The binder covers a surface of a bacterial DUF736 domain-containing protein made of beta strands and their flanking loops, with small and hydrophobic side chains set among polar and charged ones. It is a 77-residue helical minibinder that meets this surface with its first two helices. All structures and binding outcomes here are computed, and none is measured.

Target sequence: MPVIGTFSAVNNGYAGIFHTLSTNAPIRFLANDRKETESAPDFRIVHGNTEIGAAWRKTRKGSEQTYLRVRIDDPSWPQPIWAILLEATEDDVVRLIWRRDKPEGA

Starting binder: NEEEEEERAAEIIMEDAAALLQFMNENPPTAEEREDYERVFRNMVKAIKKNPGAKGRAKALKILEAQMKKFREKHAQ

This is the structural model for those sequences.
């Protein structure tokens, strides 16, 4: 599965570069302090002042390890991108991994 | 092969660093945004230092440091 971004953990989320063949954009994951429902995202994803997506923390089955399920969308795209953000390992790099998964609820 | 992948990875890091600095120059960050992006930049430098197959590592690091220095001077007022 292709890596489409590299990130660093920061105080209230993550920051890094979304990088595909055609796109190279700095983005930030910002902790969402206003969760009104349990289905609300745990992070908002922004490029500059523009919100482009959201992320939900998930627990890996049979583990206390977590990851983020990520949705990023742009009005010029035919559909959103779904991905996962895996927590950093030994190299302190947090990787965004593209998946051809179905959206949740499909 | 592995050597080509390591060279490409280093090139991607250099491209991303340039894009980040250009973005911050065009979109002046808040203090918190700057701190976050400086941490990203430091991790890019660390990744290049750990890449054993990257030719011109010393030159790449020099370029990155110069770019960050220029950014800091421009935004220090």
């Amino acid at each position: 599965m292709p890596v489409i971004g590299t990130f660093s953990a920061v105080n209230n989320g993550y920051a890094g570069i979304f990088h595909t063949l055609s796109t190279n954009a700095p983005i930030r994951f910002l902790a969402n302090d206003r969760k009104e429902t349990e289905s609300a995202p745990d992070f908002r994803i922004v490029h500059g002042n523009t919100e482009i997506g959201a992320a939900w923390r998930k627990t890996r089955k049979g583990s206390e390890q977590t990851y983020l399920r990520v949705r990023i969308d742009d009005p010029s795209w035919p559909q959103p991108i779904w991905a996962i953000l895996l927590e950093a390992t030994e190299d302190d790099v947090v990787r965004l991994i593209w998946r051809r998964d179905k959206p949740e609820g499909a | 092969n592995e050597e080509e992948e390591e060279e490409r990875a280093a090139e991607i890091i250099m491209e991303d660093a340039a894009a980040l600095l250009q973005f911050m120059n065009e979109n002046p960050p808040t203090a918190e945004e700057r701190e976050d992006y400086e941490r990203v930049f430091r991790n890019m430098v660390k990744a290049i230092k750990k890449n054993p197959g990257a030719k011109g590592r010393a030159k790449a690091l020099k370029i990155l440091e110069a770019q960050m220095k220029k950014f800091r001077e421009k935004h220090a007022q």

Every swap is in the binder. Each step is compared with the baseline, the best design so far, which begins as the starting binder.

## Step 1: D16G

Our model suggests that D16G hinders recognition of the target. In helix 1, D16 rests against target I17 and H19 and hydrogen-bonds to target H19 and N24. Glycine only grazes I17, and binder Y37 also loses target A15. The missing side chain probably explains the decline, though glycine may also loosen the helix.

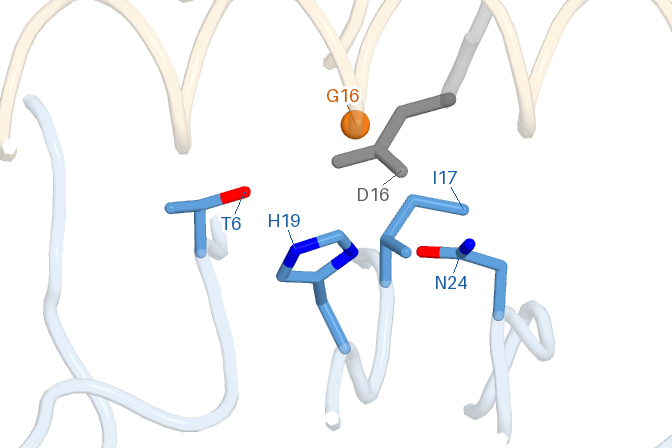
D16G near target T6, I17, H19 and N24, with the old side chain gray, the new one orange and target residues blue. Each close-up shows one of several predicted models, with close polar atoms joined by dashes; the text goes by what most predictions agree on, which may be fewer bonds.

## Step 2: L20I+E32G

The prediction for L20I+E32G against the baseline reads far worse. L20, in helix 1, lies against target I17 and P26, while E32, in helix 2, just brushes target N12 and R28. The variant cannot be placed reliably. Isoleucine's branching or glycine's flexibility could be responsible.

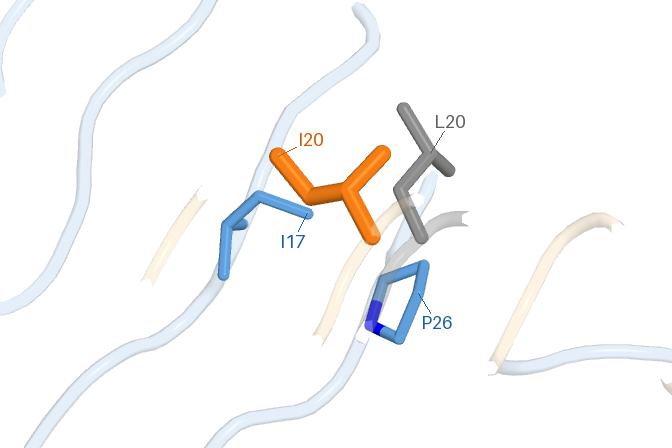
L20I laid onto the earlier design's pose, beside target I17 and P26.

## Step 3: D16G+V40I

Should D16G+V40I be made, recognition is expected to deteriorate sharply. V40, in helix 2, sits over target A15 and G16, and the variant has no dependable binding mode. D16G alone is less damaging, which casts suspicion on the added isoleucine.

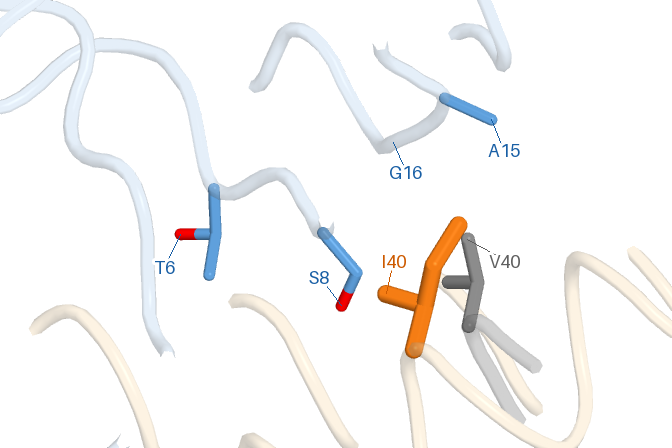
V40I near target T6, S8, A15 and G16.

## Step 4: L20P+F23Y

The predicted affinity of L20P+F23Y comes out far behind the baseline. Both positions in helix 1 originally touch target P26, and F23 also reaches target H47. No convincing complex forms in the model. Proline breaks backbone hydrogen bonding in a helix, making it the likelier cause, but the swaps are not separated.

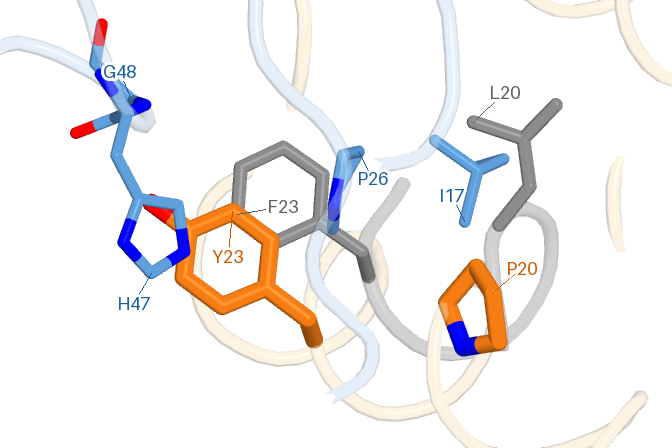
L20P+F23Y near target I17, P26, H47 and G48.

## Step 5: E33D

Introduce E33D and the model gives a steep decline in binding. E33, in helix 2, lies against target R28 and forms a salt bridge with it. Aspartate keeps the charge but is one methylene shorter, and the placement becomes uncertain. Reach appears to matter here.

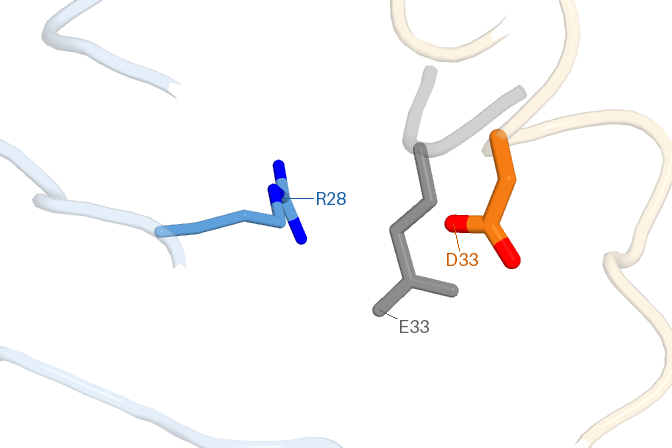
E33D laid onto the earlier design's pose, beside target R28.

## Step 6: D16H+L20F

The computed affinity conferred by D16H+L20F trails the baseline's by a wide margin. Rings replace both the aspartate that bonds to target H19 and N24 and the leucine over target I17 and P26. With no trustworthy structure, neither ring can be singled out.

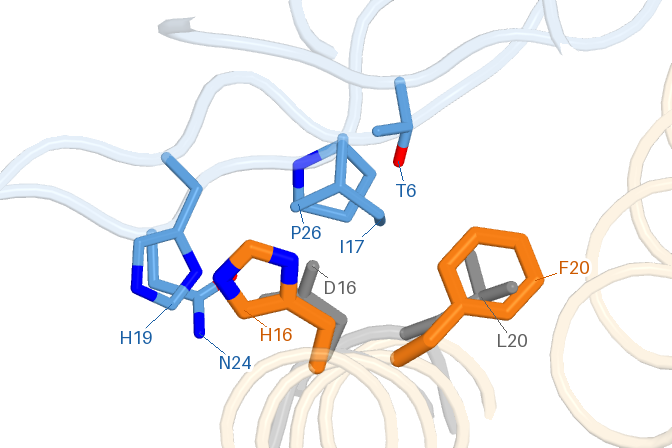
D16H+L20F laid onto the earlier design's pose, near target T6, I17, H19, N24 and P26.

## Step 7: Y37M

Our model suggests that Y37M leaves recognition about the same. In helix 2, Y37 touches target A15, P26 and R28, and methionine keeps the last two. Binder I12 gains target V3, and D16 trades its hydrogen bond to target N24 for one to T6. Binder L20 loses target P26, and M44 loses target I17. A flexible hydrophobic chain seems able to stand in for the ring, but the swap is not kept.

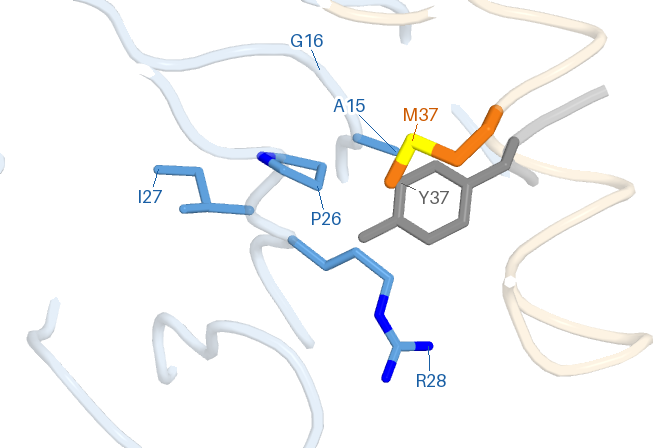
Y37M near target A15, G16, P26, I27 and R28.

## Step 8: L20Q

For L20Q versus the baseline, the computed result is far worse. A polar amide replaces the leucine against nonpolar target I17 and P26, and no reliable arrangement remains. Burying that amide is plausibly costly. Polarity would not explain the earlier isoleucine, proline and phenylalanine variants, though each carries a second swap.

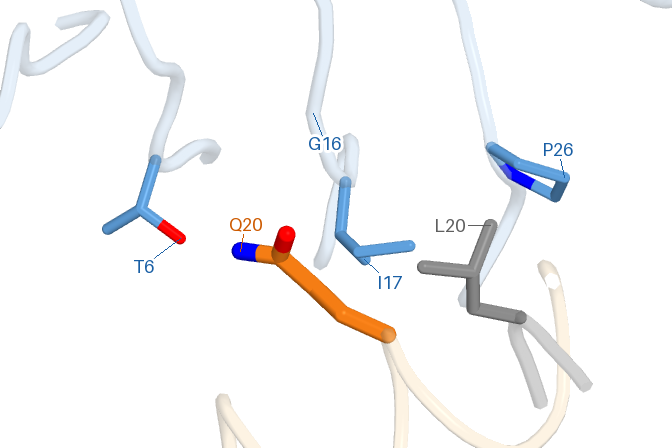
L20Q near target T6, G16, I17 and P26.

## Step 9: V40I

Should V40I be made alone, predicted recognition falls sharply. The model no longer settles on a complex, so this swap suffices to account for step 3. Valine lies close to the strand at target A15 and G16, where there may be no room for another carbon.

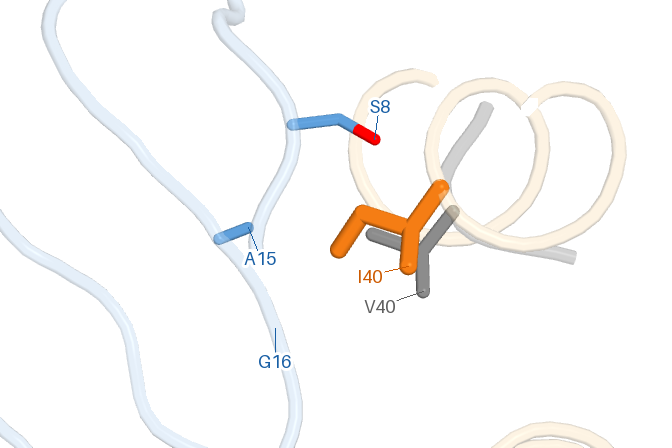
V40I near target S8, A15 and G16.

## Step 10: D16L+E32R

The modelled affinity of D16L+E32R comes out well behind the baseline. Leucine cannot make D16's hydrogen bonds, and arginine brings positive charge near target R28. Either could hurt, and the structure is too uncertain to tell which.

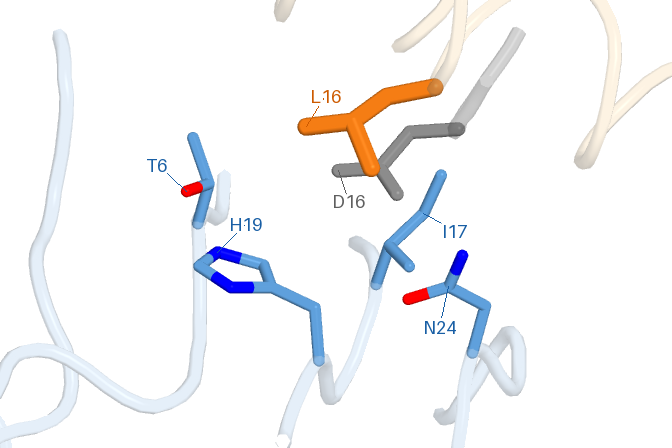
D16L near target T6, I17, H19 and N24.

## Step 11: D16Y+E32M

Introduce D16Y+E32M and a large decline in binding is predicted. Tyrosine needs much more room than aspartate beside target I17 and H19, while methionine removes a negative charge near target R28. The binder finds no dependable position, and the cause stays unresolved.

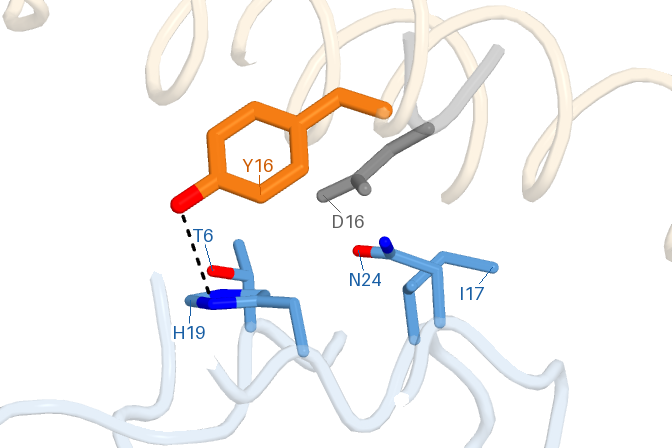
D16Y near target T6, I17, H19 and N24.

## Step 12: E33K

The expected affinity conferred by E33K falls far short of the baseline's. Lysine puts a like charge where glutamate pairs with target R28, and the complex becomes unreliable. Together with E33D, this suggests a need for both negative charge and sufficient length.

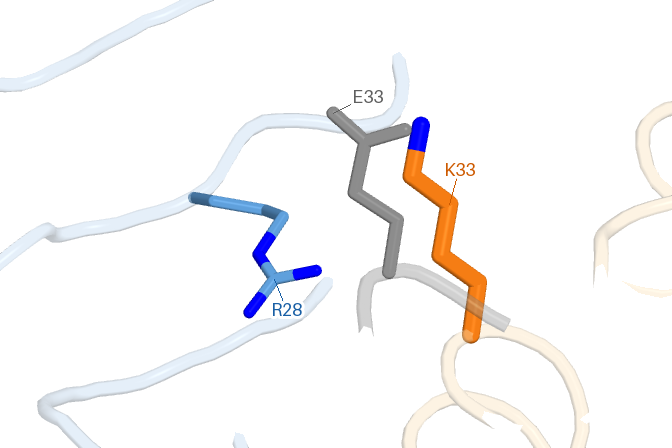
E33K beside target R28.

## Step 13: E33Q+N43F

Our model suggests that E33Q+N43F severely hinders recognition. Glutamine keeps the length but cannot form a salt bridge with target R28. Further along helix 2, phenylalanine adds bulk and cannot make N43's hydrogen bond to target S8. No credible structure shows which loss matters more.

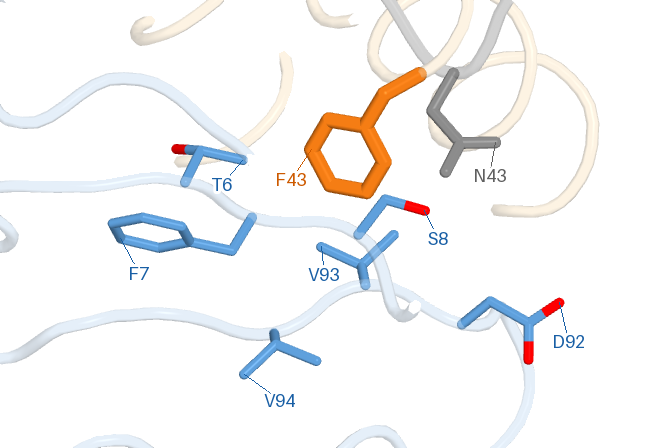
N43F near target T6, F7, S8, D92, V93 and V94.

## Step 14: E33D+Y37H

Against the baseline, E33D+Y37H is predicted to be far worse. Both swaps alter residues touching target R28, and the placement is again doubtful. E33D does this much alone, so the step says little about histidine at 37.

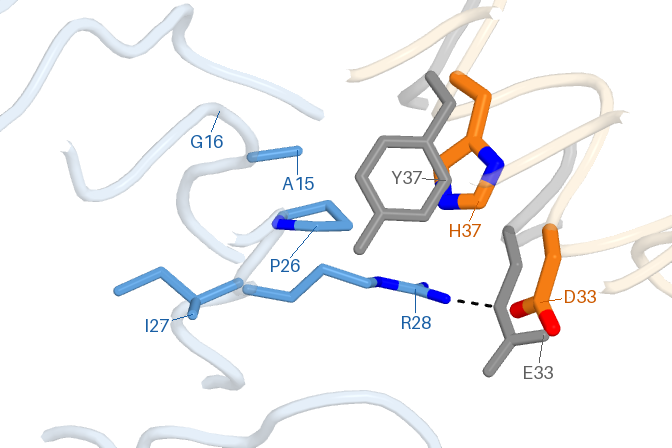
E33D+Y37H near target A15, G16, P26, I27 and R28.

## Step 15: F23S

Should F23S be made, recognition is expected to improve. Phenylalanine touches target P26 and H47, whereas serine keeps only P26. Binder A19 gains target I17, and D16 meets target T6, hydrogen-bonding there instead of to N24. Binder L20 loses target I17 and P26. Removing the ring may let helix 1 settle differently, though the contacts alone do not explain the gain. F23S joins the baseline.

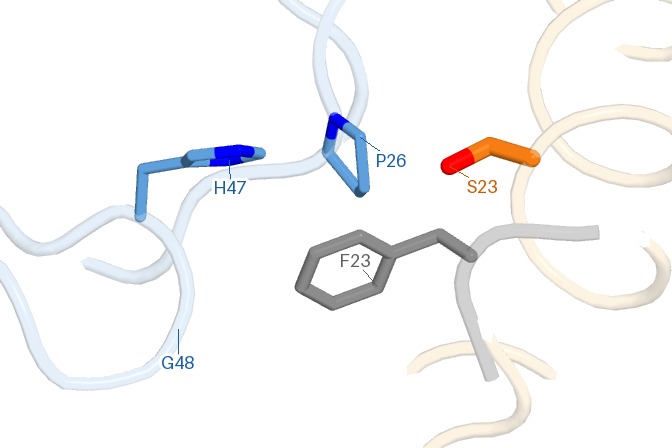
F23S near target P26, H47 and G48.

## Step 16: N43V

The predicted affinity of N43V comes out about even with the new baseline. Asparagine hydrogen-bonds to target S8 and touches target D92. Valine nestles against S8, D92 and V93, while binder K46 loses its salt bridge to D92. The added nonpolar contact may offset the lost polar bonds. The baseline is unchanged.

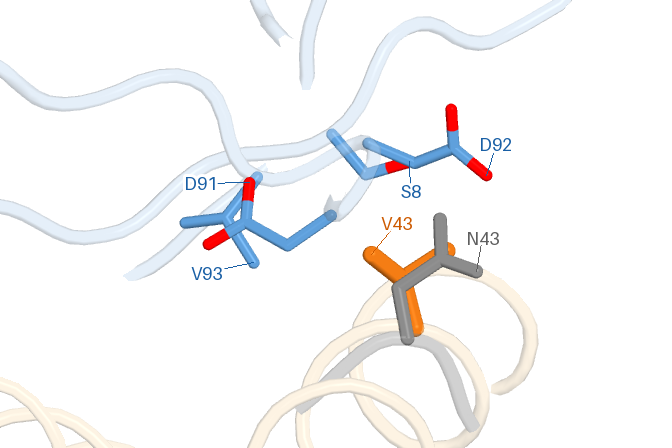
N43V near target S8, D91, D92 and V93.

## Step 17: D16H+N43V

Introduce D16H+N43V and the model gives an improvement in binding. D16 hydrogen-bonds to target T6 and H19 and touches T6 and I17. Histidine keeps the T6 bond and spreads across target V3, G5, T6, I17 and H19. Binder E15 now hydrogen-bonds to target H19, and binder A19 shifts its side-chain contact from target I17 and N24 to H19. V43 behaves as before, with the K46 salt bridge again lost.

Since N43V alone is neutral, the gain probably comes from histidine, whose ring adds surface while still hydrogen-bonding, though it may depend on V43. Its poor showing in step 6 could reflect L20F or the presence of F23. Both swaps join the baseline.

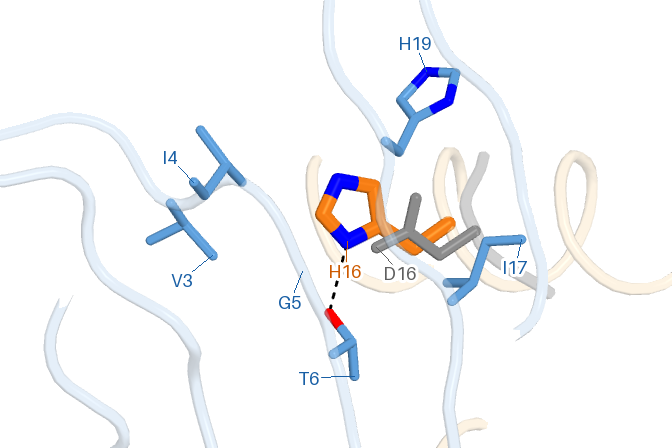
D16H near target V3, I4, G5, T6, I17 and H19.

## Step 18: H75N

The computed affinity conferred by H75N roughly equals the baseline's. Position 75 is in helix 3, and neither side chain makes a lasting contact with the target, which fits the lack of effect. The swap is not kept.

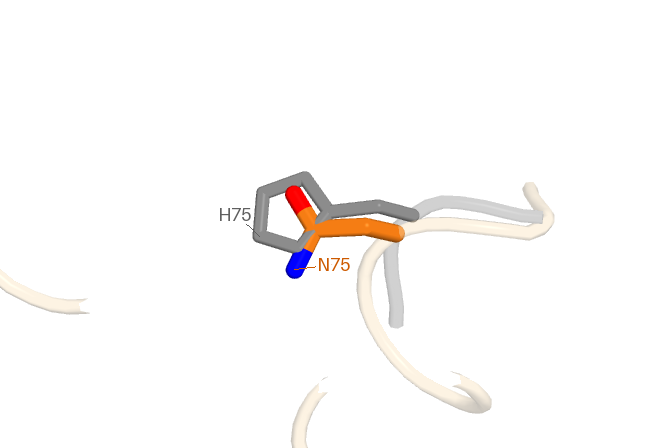
H75N, with no target residue close enough to be drawn.

## The final design

The best design carries D16H+F23S+N43V. It is predicted to bind far better than the starting binder, with a confidently modelled interface.

Final binder: NEEEEEERAAEIIMEHAAALLQSMNENPPTAEEREDYERVFRVMVKAIKKNPGAKGRAKALKILEAQMKKFREKHAQ

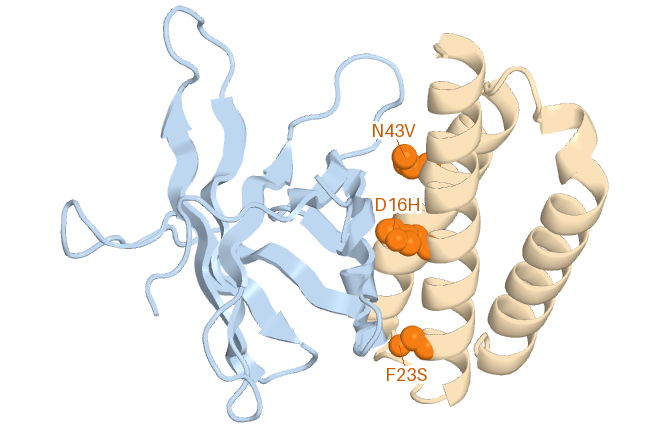
The whole final complex, with the target pale blue, the binder pale orange and side chains that differ from the start as orange spheres.

## What this target wants

On helix 1, the predictions favor histidine at 16, covering the target from V3 to H19 and bonding to T6, with binder E15 bonding to H19. They favor leucine at 20, which touches target I17 in the final model, and a small serine over phenylalanine at 23, beside target P26.

On helix 2, they favor glutamate at 33 to reach target R28, and a compact valine at 40 over target A15 and G16. Position 37 takes tyrosine or methionine against target P26 and R28. Position 43 takes asparagine or valine near target S8. Binder D36 and R39 complete the surface at target V10.

The clearest things to avoid, by these predictions, are glycine at 16, glutamine at 20, a shorter or positive side chain at 33, and even the small increase to isoleucine at 40. Every variant altered at 32 also fares badly, but always alongside another swap, so that position's role remains open.